# Fitting a minibinder to an HPt domain

How does a small protein grip a surface that is part oily and part charged? This site, on an HPt domain-containing protein from Rhodobacterales, combines hydrophobic helix faces, an accessible tryptophan and a scattering of acidic side chains. A binder must cover the nonpolar patches while leaving polar groups either a partner or access to water. Every structure and binding effect described here is computed, and none is measured.

Target sequence: MAPVERPAMNTAQIETLCCDLGPNAAEDVVCRAMEELAQRLCIIQRQASAGPQEDMHKGLKALAAIADQIGLCTLSRVAHDVMTCIEYGDRVAEAATLARLTRTGERSLTELWDISAFSL

Starting binder, 72 residues: SEEERRRLEEEFRRELAELLERFADGEISRRQFKEEFRRILEAAREQGLDVLPVFFDFFSMFREFRRRRRRQ

In silico complex, binder last:
């Protein structure tokens, strides 16, 4: 039986945040990052429909940086893949990879939510 | 239609706000809170809604509740 092996995130970076900042401050950083990731993904979807690709590329770069900050490695990689498609002018690959970005974004946010011990 | 989609989105947003209030009041555990959140997202997805705006709205509400409680 072949195991499933591709985790969406690097938990070591979340642990580093907790060690450096304490658990409450780390939760605030993660929660803010999750809100911003969701917002940027929505904006990117809108830009894909009607916006200049230059603005979309900038948004993807910002998205990847935030994803890296909190260990969402797969999301960051897919964002870079979209940027590559834009740079090559491959509109078909761009559309397909943007769909993957959306699915990866939803999964990454859901998984991070599931493992988080957010308090109120 | 667009109006029906907007109605559904508002309904799910309202469900998430109620869920957050129940968690904040101690009526449900953190585990139940997370399970119900996933159930609401799955229901929204089954209705054909884009869940990323729902995520954004929820995290905005969640952060506001955290901010208010810390000032107390």

The binder has three helices and meets the target mainly with helices 2 and 3. Each variant is made from the working design, the best so far, and compared with it. Changes always refer to binder positions.

## The edge of helix 2 and the start of helix 3

R30L, in helix 2, makes no appreciable difference in silico. Arg30 rests against the target's Ala117 and hydrogen-bonds to the backbone of its Phe118. Leucine keeps the nonpolar contact but has no side-chain donor, so that hydrogen bond appears dispensable. The starting sequence remains the working design.

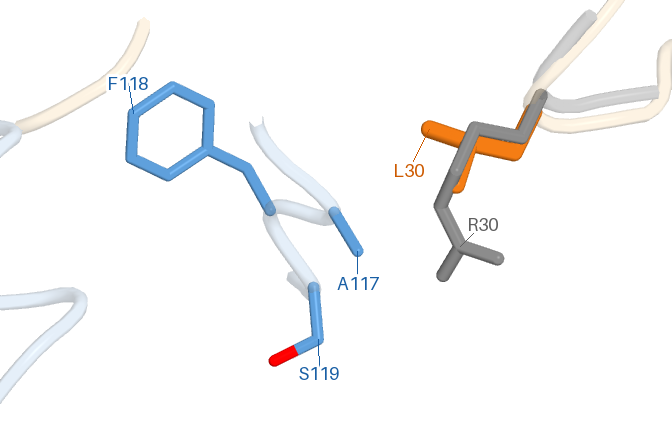
R30L beside the target's Ala117, Phe118 and Ser119, with the old side chain gray, the new one orange and target residues blue. Dashes in these pictures mark polar contacts in a single prediction; a bond that most other predictions lack is treated as absent in the text.

K34N/D50H is level with the working design by the score and is not kept. In helix 2, Lys34 hydrogen-bonds to the backbone of the target's Trp113, Asp114 and Ser116, whereas the shorter asparagine bonds only to Trp113. In the loop before helix 3, histidine removes a negative charge near the target's Glu106 and just grazes its Gln45. The changes may offset each other, or both may matter little.

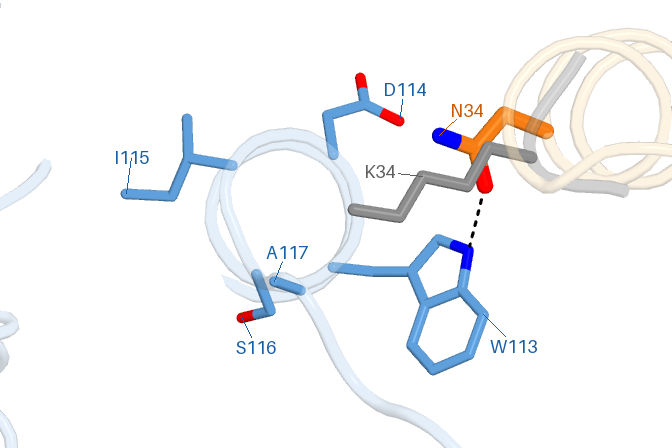
K34N with the target's Trp113, Asp114 and Ser116.

L52R, early in helix 3, is strongly disfavored by the calculation. Leu52 lies against the target's Leu41 and Glu106. With arginine, the complex cannot be placed reliably, so there are no new contacts to read. A plausible inference is that this spot needs compact hydrocarbon, and the nearby glutamate cannot compensate for burying a long, charged group.

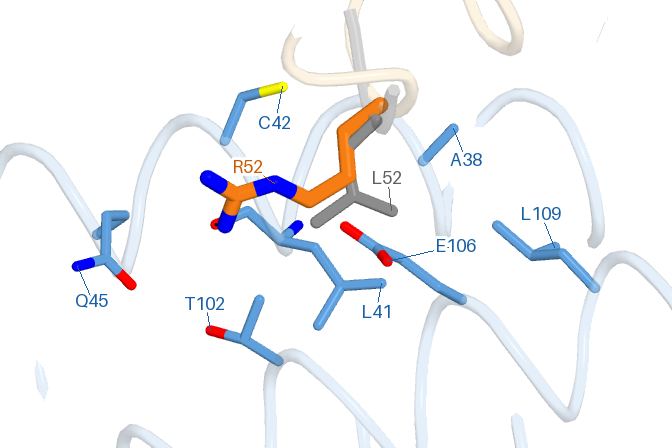
L52R among the target's Leu41, Cys42, Glu106 and Leu109.

K34Q/R70Q is expected neither to help nor to hurt, and the working design stands. Gln34 gives up the lysine's backbone hydrogen bonds and only brushes the target's Asp114. At the end of helix 3, Gln70 loses the salt bridge to the target's Asp28. Exposed polar contacts compete with water, which may explain why losing these costs so little.

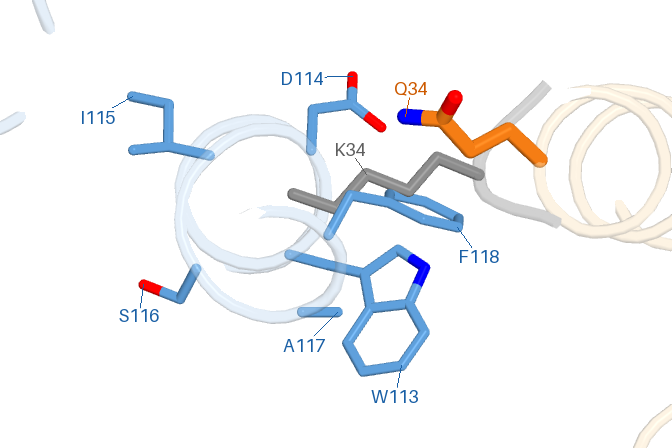
K34Q near the target's Trp113, Asp114 and Ser116.

## Around the target's tryptophan

F59Y, in the middle of helix 3, is predicted to diminish binding. Phe59 nestles against the target's Met34, Glu35 and Trp113. Tyrosine keeps these neighbors and adds a hydrogen bond to the backbone of the target's Leu109, but the binder's Lys34 loses its bond to the Trp113 backbone. The new bond probably fails to repay the cost of fitting a hydroxyl into a sheltered space.

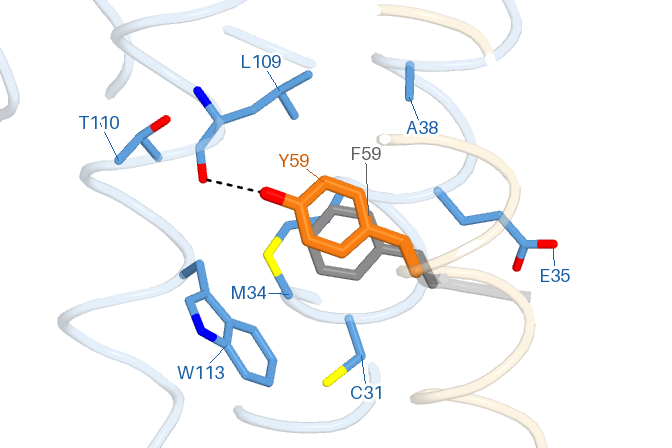
F59Y with the target's Met34, Glu35, Leu109 and Trp113.

F37Y/R69G underperforms badly in silico. Originally, Phe37 in helix 2 touches the target's Trp113, and Arg69 in helix 3 lies along its Leu120. The variant yields no trustworthy arrangement of the two proteins. A hydroxyl could disturb the packing around the tryptophan, while glycine removes a side chain and tends to loosen a helix. The blame cannot be assigned to either alone.

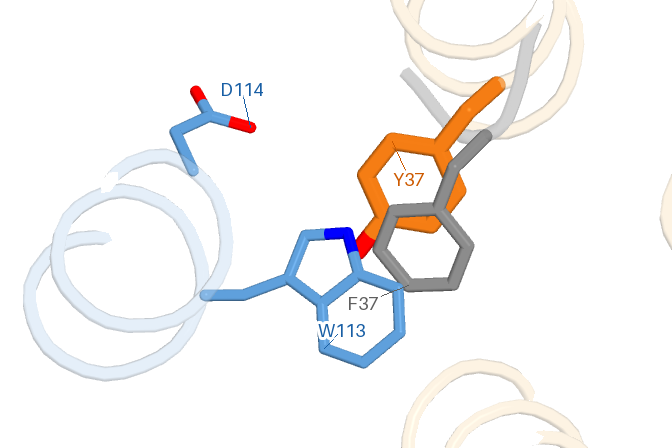
F37Y beside the target's Trp113 and Asp114.

K34F is inferior by the score. The ring contacts the target's Trp113, Ser116 and Ala117, and a hydrogen bond to Trp113 forms through the binder's backbone, but the lysine's side-chain bonds are gone. The binder's Phe23 and Arg30 also let go of the target's C-terminal tail. Since variants with an amide here hold level, the likelier problem is a bulky ring displacing its neighbors.

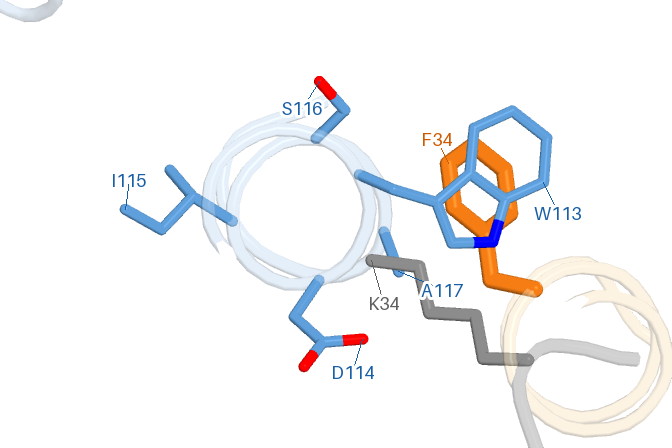
K34F with the target's Trp113, Ser116 and Ala117.

## Helix 3 and the target's charged flank

R70F leaves predicted binding about where it was and is not adopted. The salt bridge to the target's Asp28 disappears, and the ring makes only glancing contact with its Ser119. As with glutamine here, the result suggests that the end of the helix contributes little.

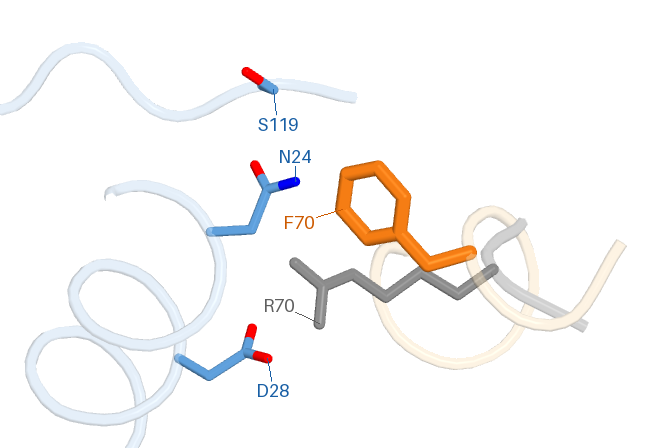
R70F near the target's Asn24, Asp28 and Ser119.

R66E, one helical turn inward, is expected to hurt. Arg66 forms salt bridges with the target's Glu27 and Asp28, hydrogen-bonds to the backbone of its Ser119 and leans on its Leu120. Glutamate retains only a faint touch on Ser119. The loss of this network is a likely cause, perhaps compounded by bringing a negative charge toward an acidic patch.

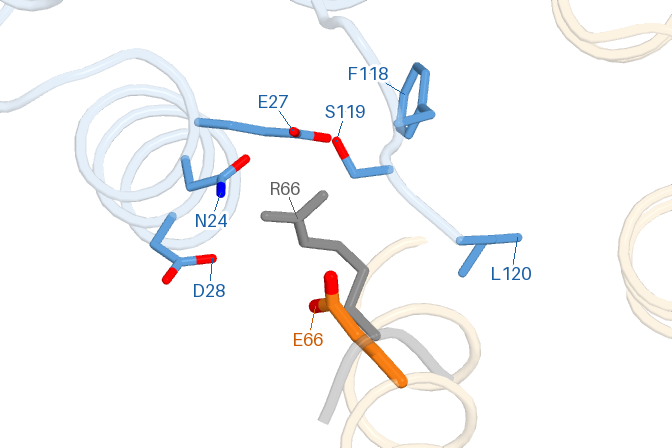
R66E with the target's Glu27, Asp28, Ser119 and Leu120.

F62Y is neither favored nor disfavored by the calculation, so phenylalanine stays. Phe62 sits against the target's Cys31, Phe118 and Leu120. Tyrosine keeps Cys31, trades the tail contacts for the target's Trp113 and hydrogen-bonds to its Glu27. An available carboxylate may make the hydroxyl tolerable, though the exchange brings no net gain.

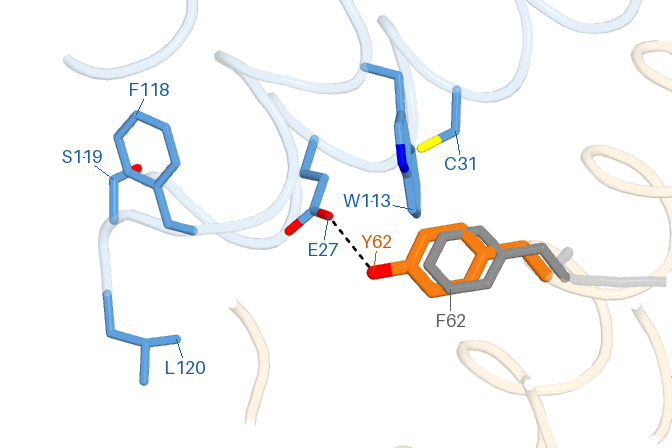
F62Y among the target's Glu27, Cys31, Trp113, Phe118 and Leu120.

F56N performs on a par with the working design in silico and is set aside. Phe56 covers the target's Glu35, Ala38 and Gln39. The smaller asparagine contacts the target's Ala38 and Cys42 instead, and the binder's Ser60 loses its hydrogen bond to Glu35. This partly polar surface evidently does not demand a phenyl ring.

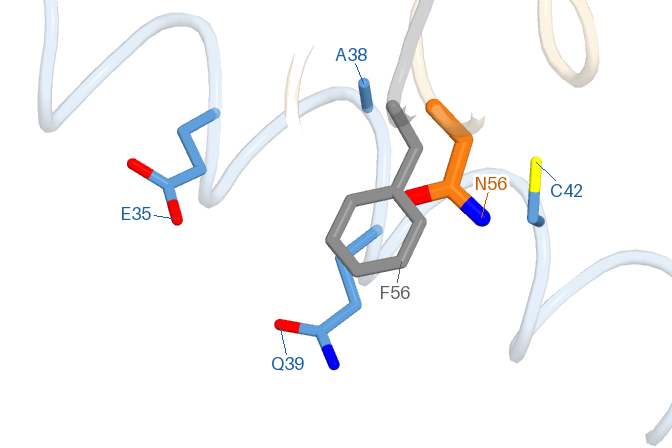
F56N facing the target's Glu35, Ala38, Gln39 and Cys42.

R63L has no clear effect on predicted binding, and arginine is retained. Arg63 forms a salt bridge with the target's Glu35 but also approaches the positive charge of its Arg32. Leucine still touches both, along with the target's Cys31. Removing an attraction and a repulsion together may simply cancel out.

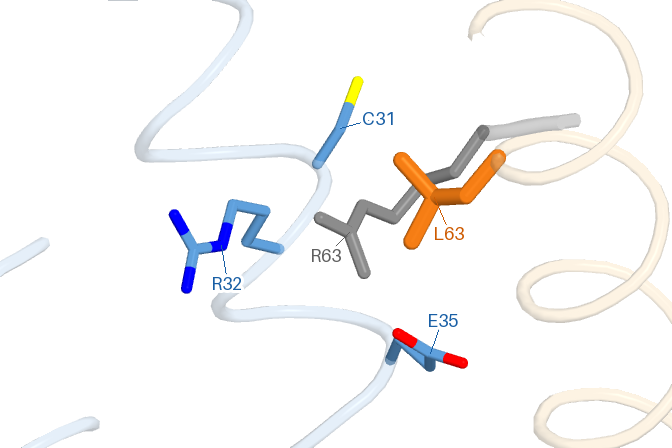
R63L with the target's Cys31, Arg32 and Glu35.

## Aromatic positions facing the target

F58Y, in helix 3, is predicted to diminish binding sharply. Phe58 presses against the target's Trp113, and tyrosine keeps that contact while adding a hydrogen bond to it. However, the binder's Phe33 loses touch with the tryptophan, and its Lys34 no longer bonds to that residue's backbone. The hydroxyl seems to disrupt a closely fitted cluster. A new hydrogen bond need not mean a better interface.

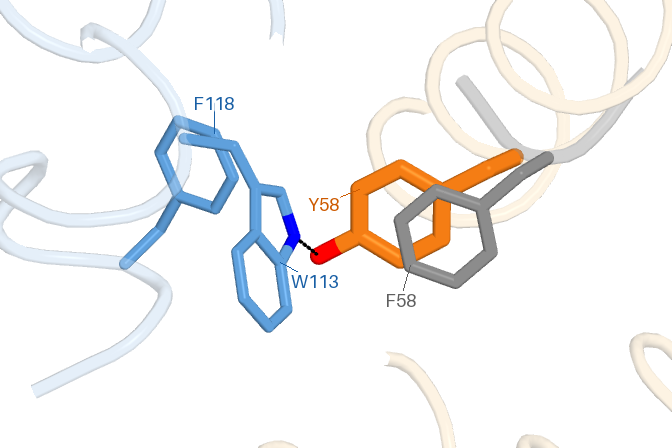
F58Y beside the target's Trp113 and Phe118.

F23M/F58L is disfavored by the calculation. In helix 1, Met23 still reaches the target's Leu120, and Leu58 still meets its Trp113, just as the phenylalanines do. The contacts therefore do not explain the decline. Flat rings may fill these spaces better or support the binder's own core, but the two changes cannot be separated.

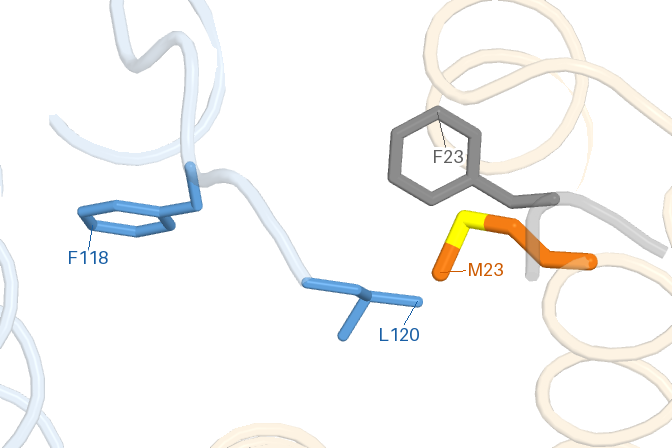
F23M near the target's Phe118 and Leu120.

L49A/F56Y outperforms the working design in silico and takes its place. Position 49, in the loop before helix 3, has no lasting target contact as either residue. Tyr56 covers the target's Glu35, Ala38 and Gln39 as phenylalanine does, while the binder's Lys34 and Arg38 gain contacts with the target's Trp113. A hydroxyl may suit the polar surroundings of position 56, or alanine may let the helices settle differently, so the credit belongs to the pair.

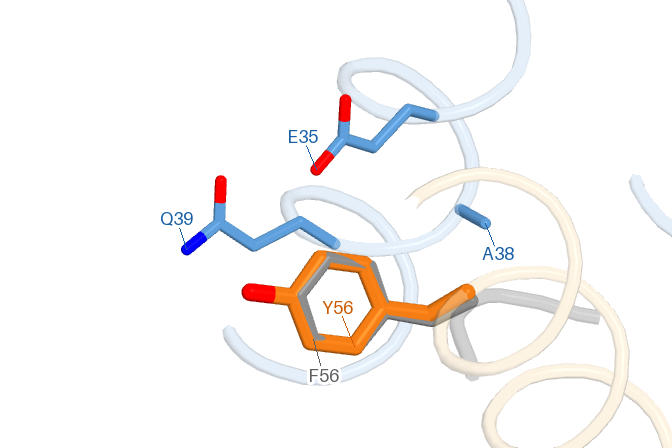
F56Y over the target's Glu35, Ala38 and Gln39.

Y56Q underperforms the new working design in silico. Glutamine keeps the target's Ala38 and Gln39 but loses its Glu35, and the recent gains at its Trp113 vanish. Tyrosine's broad ring may help seat the binder. Aromaticity alone is an incomplete explanation, since asparagine matches phenylalanine here in the starting design.

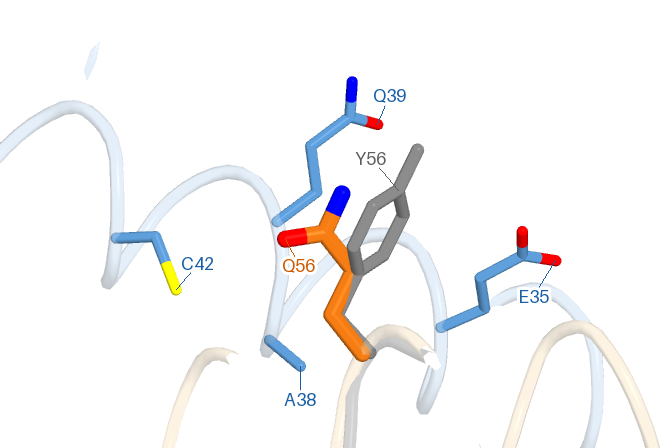
Y56Q with the target's Glu35, Ala38 and Gln39.

## Along the face of helix 3

R66M is inferior to the working design by the score. Methionine lies against the target's Glu27 but cannot reproduce arginine's salt bridges to Glu27 and Asp28, or its hydrogen bond to the Ser119 backbone. Both a neutral and an acidic replacement fare worse, which suggests that the charged, hydrogen-bonding tip of arginine is what counts.

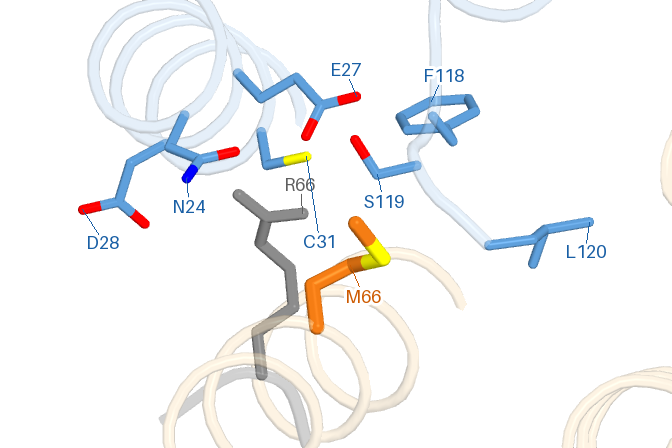
R66M with the target's Glu27, Asp28, Cys31 and Ser119.

F55L is predicted to boost binding and joins the working design. Phe55 contacts the target's Leu109 and Thr110, whereas leucine contacts its Glu106 and Thr110. The binder's Phe59 now reaches the target's Ala38 and Leu109, and the binder's Arg45 forms a salt bridge with Glu106, although its Arg38 loses some packing. A smaller hydrophobic side chain may let its neighbors fit more closely. The salt bridge alone is unlikely to explain the gain, since it also appears with R66M.

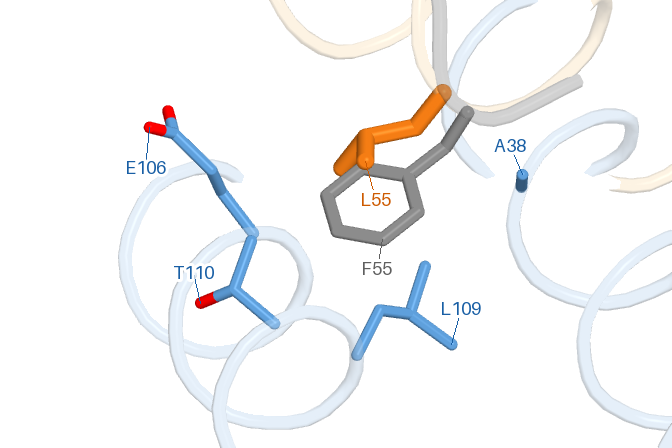
F55L among the target's Ala38, Glu106, Leu109 and Thr110.

R63N ties with the working design by the score and is not carried forward. Asparagine replaces the salt bridge to the target's Glu35 with a hydrogen bond, bonds to the backbone of its Cys31 and removes the like-charge encounter with its Arg32. Together with the leucine result, this marks position 63 as tolerant of quite different chemistry.

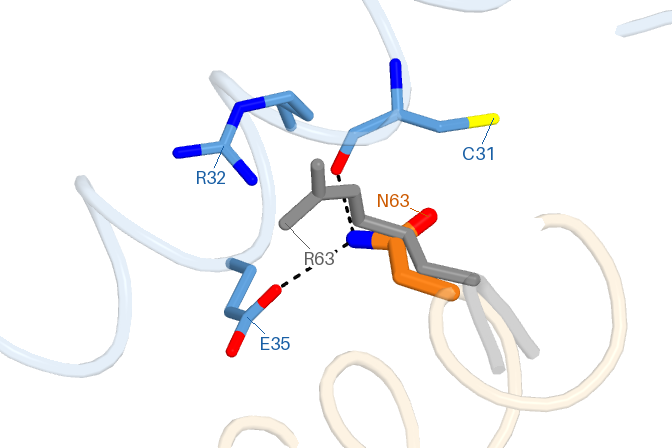
R63N beside the target's Cys31, Arg32 and Glu35.

## The assembled interface

The best design overall carries L49A/F55L/F56Y. The calculation strongly favors it over the starting binder and models its interface with confidence.

Final binder: SEEERRRLEEEFRRELAELLERFADGEISRRQFKEEFRRILEAAREQGADVLPVLYDFFSMFREFRRRRRRQ

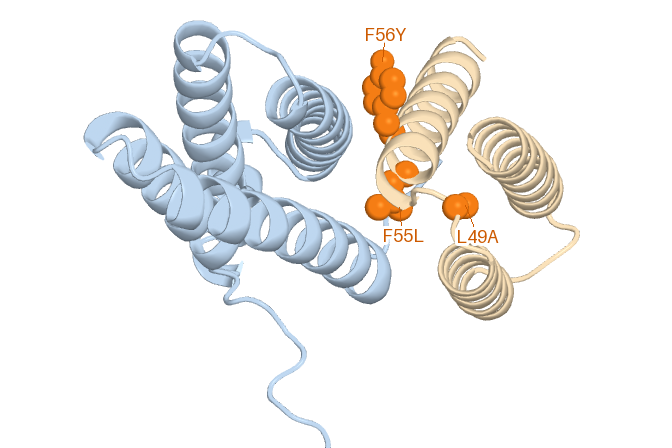
The whole final complex, with the target pale blue, the binder pale orange and the side chains that differ from the start as orange spheres.

The predictions favor a nonpolar center with charge at the rim. The binder's Phe33, Phe37, Phe58 and Phe59 gather around the target's Trp113. Positions 58 and 59 do best as phenylalanine, and tyrosine is disfavored at both despite its extra hydrogen bond. Phe37 is prudent to keep, though it is tested only in a pair. Nearby, the binder's position 52 prefers leucine to arginine, and 55 prefers leucine to phenylalanine.

Toward the rim, the binder's position 56 does best as tyrosine, alongside Ala49, and 62 accepts either phenylalanine or tyrosine. The clearest preference for charge is at the binder's Arg66, facing the target's Glu27 and Asp28. Binder positions 30, 63 and 70 are forgiving, and 34 appears to accept lysine or an amide. The predictions argue against a bulky ring at 34, a long charged side chain at 52, a neutral or acidic replacement at 66, and hydroxyls at 58 and 59 beside the target's tryptophan.